# Substitutions in a nanobody against a bacterial DUF3791 domain-containing protein

Target sequence: MVQESFEFVVYMIHACANKWNRLPSFVYRKLAESGCIQKFLVPNYEILHTQSTDFVVSDIEEYLNVRKVAI

Starting nanobody, numbered sequentially: QLQLVESGGGLVQAGGSMRLSCAASGSFGFSVMGWHRQAPGKQRELVAAITLRSERYDDSVKGRFTISRDNTKNTVYLQMNSLKVEDTAVYYCARQEGYRSPIDYWGQGTQVTVSS

The two are predicted to dock like this:
């Protein structure tokens, strides 16, 4: 994972945690188990990191919703 | 397996506009869809890419080209404005799992020719 991609993932985990009122560890587990980190956030860093926080949180929520991951 | 079919190419005068379409045989999901082009004697190069709503452009087309997608029609578009002779190429639609992943599906290509 490129250094910038790692920092982006950590930032997005905390953004989701704040929005969902969940612990960051809970969010990490959900994003990791669903493939969101490795199949969406990391490989698309160049595209996603230029968007607002809320924009990317919305995309994460859609990723999880399609996979029926409860949060 | 996914099939990609491009359409909309042709001849256009410099300064003109053209819209390319890429119809897919299945859903895009969270994959990256892109447009690539290959000019005569050159290597195929990325022009624009899109995942869900996020877009990325090669610097040579920024402000002139817009990529978009319609998930209900399984179609990706490339709107090309202010066309230049240098944009003359075969344009290919492509799919990859993520932006850094190898492309796993290509379309057949559509010729765009920009005349001065």
């Amino acid at each position: 994972m490129v250094q910038e991609s790692f920092e982006f993932v950590v930032y997005m985990i905390h953004a989701c945690a704040n929005k969902w009122n969940r612990l960051p560890s809970f969010v990490y587990r959900k994003l990791a188990e669903s493939g969101c980190i490795q199949k969406f956030l990391v490989p698309n860093y160049e595209i996603l990191h230029t968007q607002s926080t809320d924009f990317v949180v919305s995309d994460i929520e859609e990723y999880l919703n399609v996979r029926k991951v409860a949060i | 397996q996914l099939q990609l079919v491009e359409s909309g190419g042709g001849l256009v005068q410099a300064g003109g506009s053209m819209r390319l379409s890429c119809a897919a045989s299945g859903s895009f999901g969270f994959s990256v869809m892109g447009w690539h082009r290959q000019a005569p004697g050159k290597q195929r190069e990325l022009v624009a890419a899109i995942t869900l709503r996020s877009e990325r452009y090669d610097d040579s087309v920024k402000g002139r080209f817009t990529i978009s997608r319609d998930n209900t029609k399984n179609t990706v578009y490339l709107q090309m404005n202010s066309l230049k002779v240098e944009d003359t190429a075969v344009y290919y639609c492509a799919r990859q799992e993520g932006y850094r992943s190898p492309i796993d599906y290509w379309g057949q290509g559509t010729q765009v020719t920009v005349s001065s």

All structures and changes in binding described here come from computation rather than measurement.

## T51L and E55T

In the binder's CDR2 loop, T51 rests against the target's N44 and I47, while E55 only grazes I47. With both substitutions, predicted binding is greatly improved, and this design becomes the baseline.

L51 additionally reaches target F40 and L48, T55 stays peripheral, and binder R100 gains a hydrogen bond to the target's V42 backbone. Leucine probably suits this hydrophobic patch better than polar threonine, though either substitution could contribute.

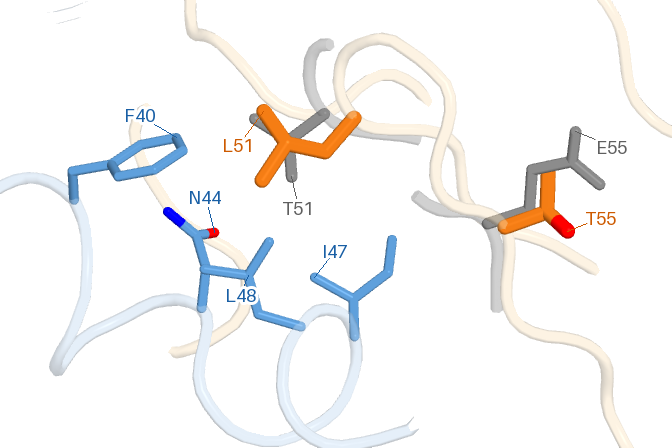
T51L and E55T near target F40, N44, I47 and L48, with old side chains gray, new ones orange and target residues blue. Here and below, any dashes link polar atoms that lie close in one sampled model; the text counts only contacts that most of the models share.

## F30Y and G98D

F30, in CDR1, contacts target F40, E62, Y63 and V66, and G98, in CDR3, brushes target P43 and N44. Predicted binding is essentially unchanged, so the baseline stays.

D98 settles against P43, but Y30 loses E62, and binder R53 loses its hydrogen bond to the target's F55 backbone. These effects may cancel, or each may be small.

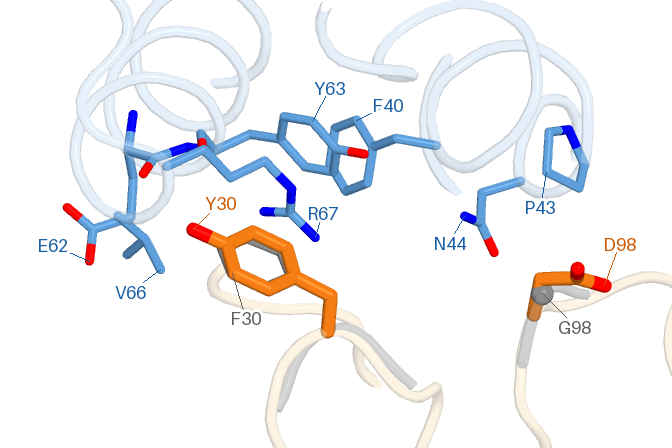
F30Y and G98D with target F40, P43, E62, Y63 and V66.

## R53V

The binder's R53, in CDR2, forms a salt bridge with target D59, lies against target F55 and hydrogen-bonds to its backbone. Valine is predicted to be very harmful and is not kept.

The model cannot place this binder reliably. A short, uncharged side chain can supply neither of arginine's polar interactions, which likely explains the loss.

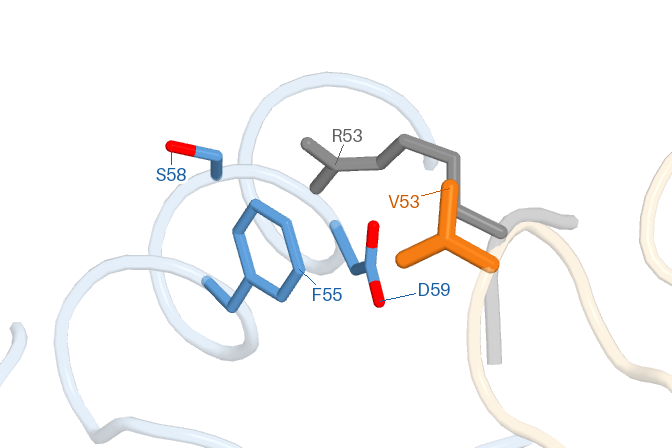
R53V beside target F55, S58 and D59.

## G98F

Binder G98 has no side chain and only skims target P43 and N44. Phenylalanine leaves predicted binding about the same, and the baseline keeps glycine.

The ring meets P43, but contacts shift elsewhere: binder S54 gains target L48, for example, while binder Y99 loses its backbone hydrogen bond with P43. The gains and losses seem to balance.

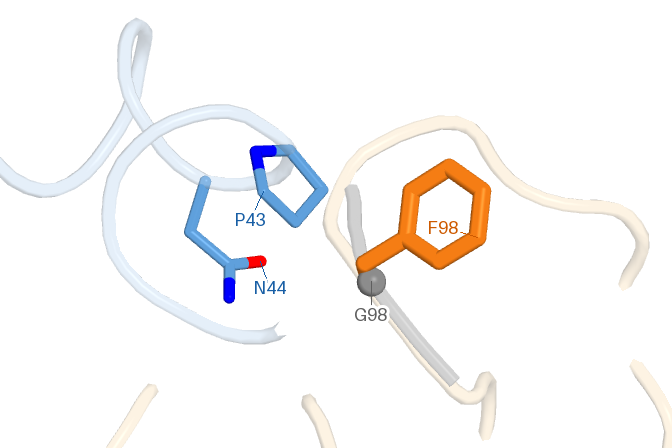
G98F next to target P43 and N44.

## R53L

Leucine replaces the binder arginine that pairs with target D59 and bonds to the F55 backbone. This is expected to reduce affinity, so R53 stays.

L53 makes only glancing contact with target Q51, F55 and D59. Together with valine, it suggests that hydrophobic bulk cannot replace arginine's charge and reach.

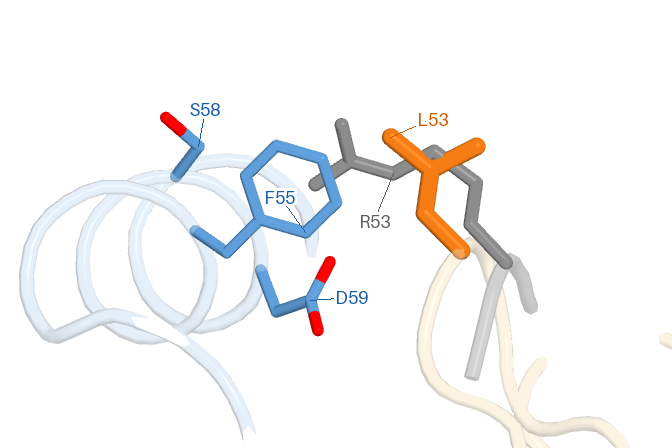
R53L beside target F55, S58 and D59.

## L51D

Binder L51 sits among target F40, N44, I47 and L48. With aspartate there, predicted binding is sharply reduced, and the baseline holds.

No dependable bound structure emerges. Burying a negative charge among mostly nonpolar side chains is probably too costly.

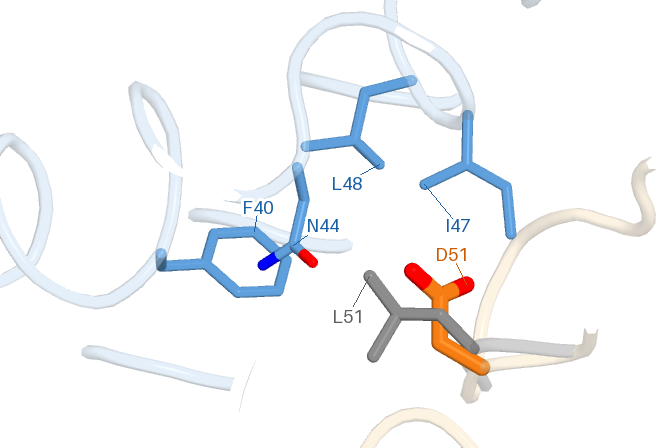
L51D overlaid on the baseline's pose, with target F40, N44, I47 and L48.

## G98N

This design puts asparagine in place of binder G98, at the fringe of target P43 and N44. The substitution is predicted to be helpful and joins the baseline.

N98 rests against P43. Aspartate and phenylalanine also reach that proline, so the contact alone does not explain asparagine's advantage.

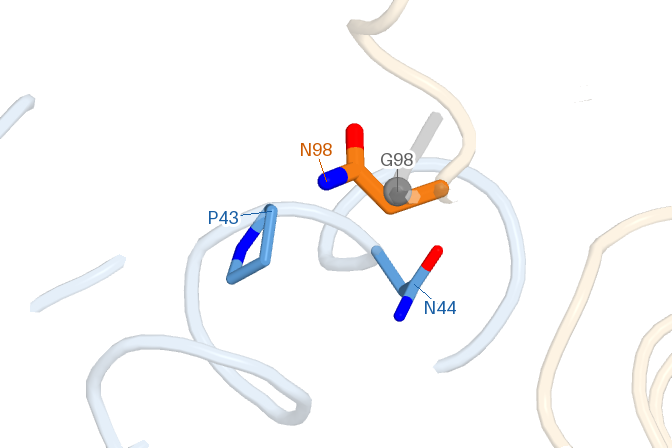
G98N next to target P43 and N44.

## L51V

Valine shortens the binder side chain that touches target F40, N44, I47 and L48. It is expected to enhance affinity, and V51 is carried forward.

V51 gives up L48 but keeps the rest. Nearby, binder V32 gains target I47, binder L52 gains target E62, and binder F30 trades target F40 and E62 for R67. The smaller hydrophobic residue may let the surrounding loops settle more comfortably.

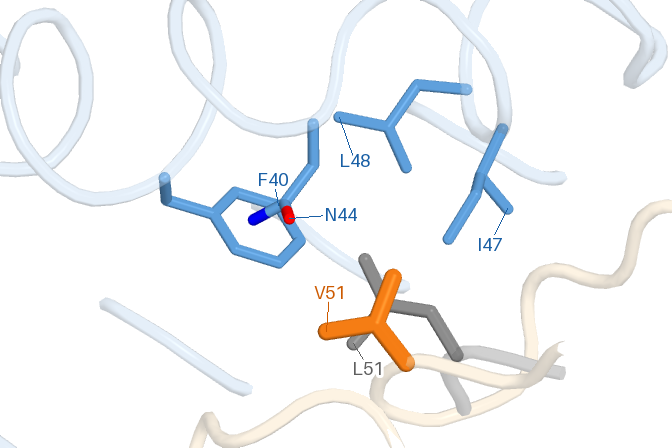
L51V among target F40, N44, I47 and L48.

## F30W

Binder F30 now lies against target Y63, V66 and R67. Tryptophan greatly reduces predicted binding and is dropped.

W30 touches E62 instead of R67, while binder L52 loses its own contact with E62. The double ring may be too bulky to fit without disturbing its neighbors.

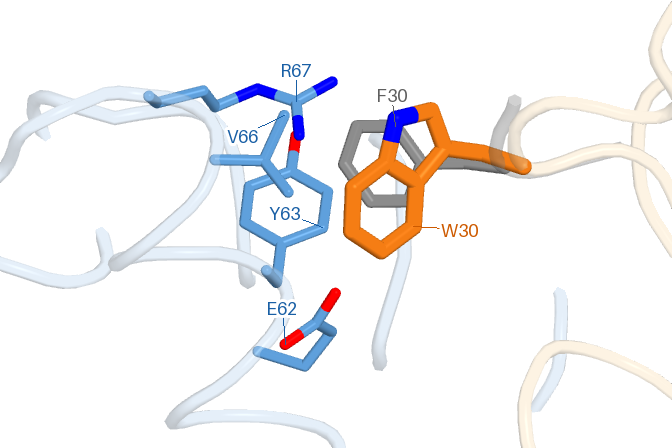
F30W with target E62, Y63, V66 and R67.

## R56Q

In CDR2, the binder's R56 contacts target E46 and I47 and hydrogen-bonds to the E46 backbone. Predicted binding is reduced with glutamine, so arginine remains.

Q56 retains only I47, and binder T55 loses a backbone hydrogen bond to target T50. Glutamine is plausibly too short to reach E46 in the same way.

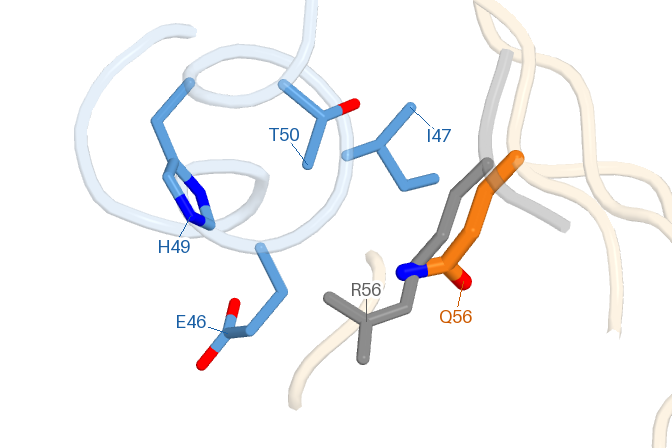
R56Q near target E46, I47 and T50.

## Y99Q

Binder Y99, in CDR3, leans on target E46 and I47, while its backbone hydrogen-bonds to target P43 and N44. Glutamine is expected to reduce affinity substantially, and the baseline stands.

Q99 keeps N44 and I47, adding a bond to the I47 backbone, but loses P43 and E46. Binder T55, R56 and R100 also lose hydrogen bonds, suggesting that tyrosine helps position both CDR2 and CDR3.

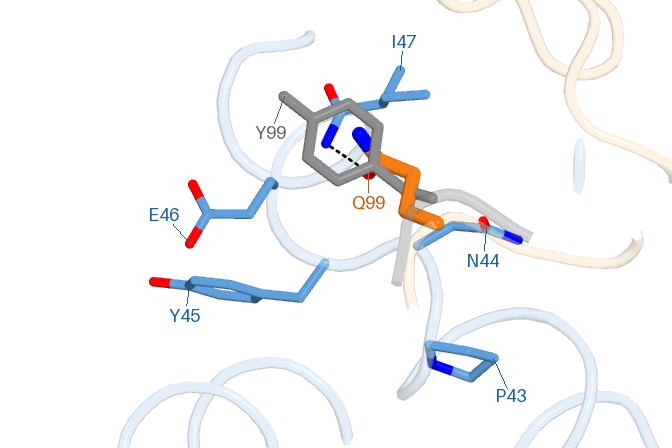
Y99Q with target P43, N44, E46 and I47.

## L52F and Y99H

Binder L52, in CDR2, touches target F40, D59 and E62, and binder Y99 engages target P43, N44, E46 and I47. Together, the substitutions are predicted to be very harmful, and neither is kept.

F52 loses F40, H99 loses the backbone bond with P43, and hydrogen bonds from binder R53, T55 and R56 disappear. The resemblance to Y99Q points toward histidine, but this design cannot separate the two effects.

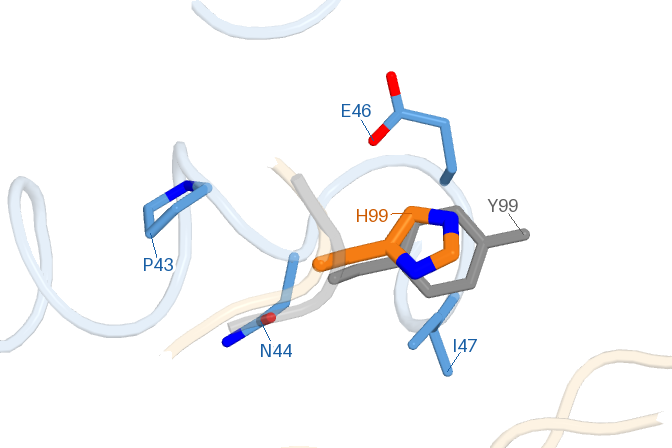
Y99H with target P43, N44, E46 and I47.

## F30W and R100G

Binder F30 contacts target Y63, V66 and R67. R100, in CDR3, forms a salt bridge with target E46 and hydrogen bonds with target S5, V42 and P43. Predicted binding falls steeply with the pair, leaving the baseline in place.

The model finds no convincing arrangement for the complex. Glycine removes the charge and may loosen the loop, but F30W alone is already damaging, so the cost of R100G is uncertain.

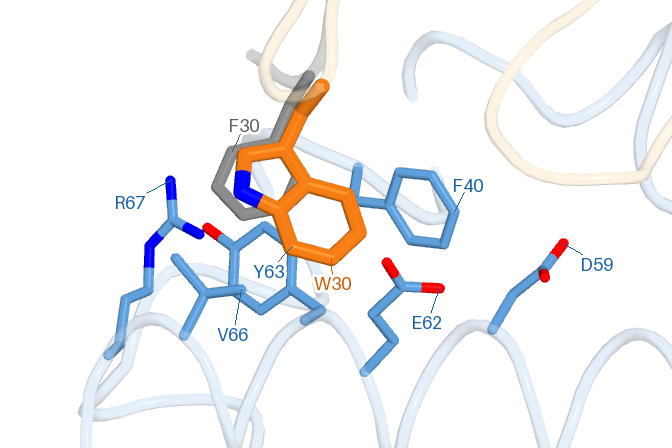
F30W near target E62, Y63, V66 and R67.

## S54M and T55V

In CDR2, S54 touches target Q51 and hydrogen-bonds to target D59, while the backbone of T55 bonds to target T50 and Q51. This design is expected to reduce affinity greatly and is set aside.

M54 spreads across target L48, Q51, F55 and D59 without serine's hydrogen bonds, and V55 loses T50. Binder V51 also loses target F40 and N44. Added nonpolar contact seems a poor exchange for the polar network, though neither substitution is tested alone.

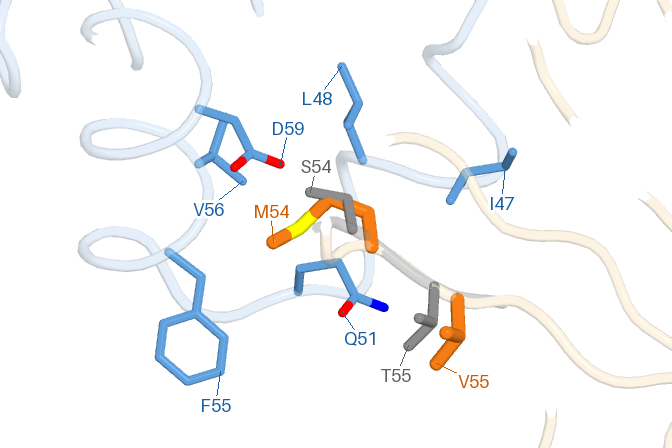
S54M and T55V with target L48, Q51, F55 and D59.

## V51Y

Binder V51 nestles against target F40, N44 and I47. Tyrosine is predicted to be severely harmful, so valine stays.

The binder's placement is too uncertain to show new contacts. A site that accepts valine and leucine probably lacks room for an aromatic ring.

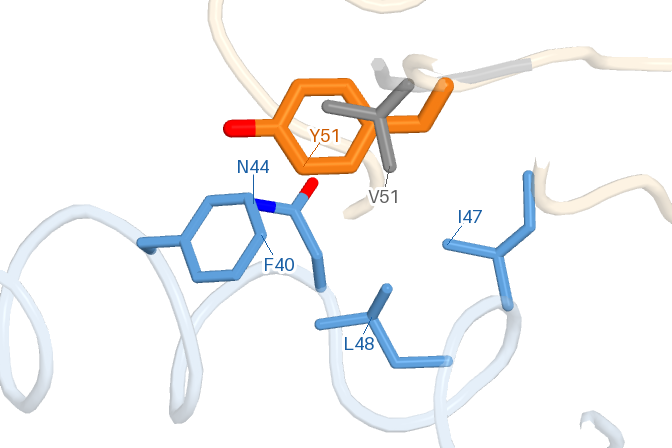
V51Y among target F40, N44, I47 and L48.

## L52F

Here the only change is to binder L52, which contacts target F40, D59 and E62. Predicted binding is reduced, and leucine is retained.

F52 keeps those partners and adds target Y63, so the contacts do not explain the decline, although a rigid ring may fit less well. The larger drop when Y99H is included suggests that histidine carries its own cost.

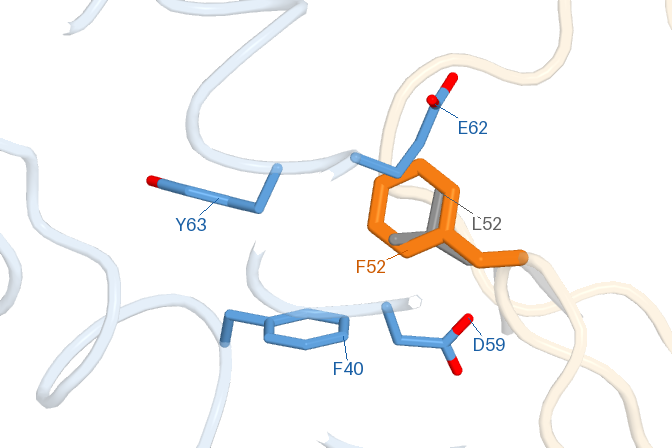
L52F with target F40, D59, E62 and Y63.

## F30T

Threonine replaces the binder ring lying against target Y63, V66 and R67. It is predicted to be harmless but brings no clear gain, so the baseline keeps F30.

T30 loses V66, retains Y63 and hydrogen-bonds to R67. Binder L52 gains Y63, and binder R53 gains a bond to the target's S58 backbone. These additions may compensate for the missing ring.

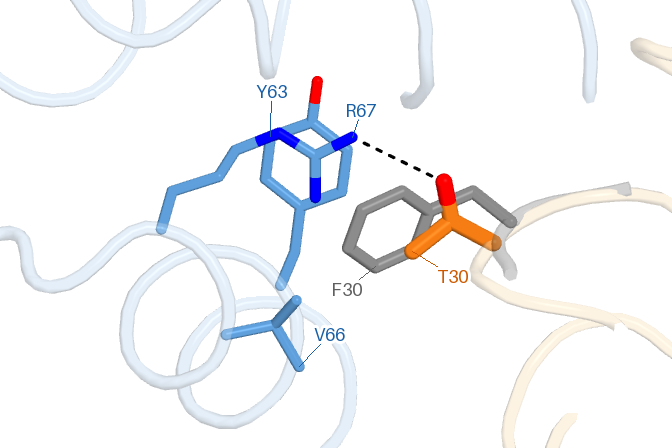
F30T beside target Y63, V66 and R67.

## The final design: T51V, E55T and G98N

The best design overall carries T51V, E55T and G98N, and its predicted binding is greatly improved over the start.

Final sequence: QLQLVESGGGLVQAGGSMRLSCAASGSFGFSVMGWHRQAPGKQRELVAAIVLRSTRYDDSVKGRFTISRDNTKNTVYLQMNSLKVEDTAVYYCARQENYRSPIDYWGQGTQVTVSS

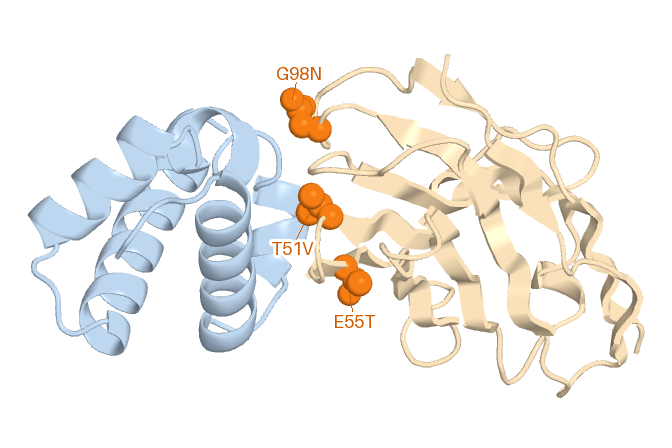
The final complex, with the target pale blue, the binder pale orange and the side chains that differ from the start as orange spheres.

## What this target wants from a binder

In CDR2, the predictions favor a compact hydrophobic residue at position 51, facing target F40 and I47. Valine ranks above leucine, while aspartate and tyrosine fare badly. Leucine is preferred to phenylalanine at 52. The rest of the loop does best when polar: R53 and S54 engage target D59, the T55 backbone meets target T50 and Q51, and R56 reaches target E46.

In CDR3, the predictions favor N98 against target P43, Y99 against target E46 and I47, and R100 paired with E46, although R100 is never changed alone. Position 30 in CDR1 is more tolerant, accepting phenylalanine or threonine but not tryptophan.

Overall, the models argue against burying charge in the hydrophobic patch, replacing the partners of target D59 with nonpolar residues, and adding larger rings at binder positions 30, 51 and 52.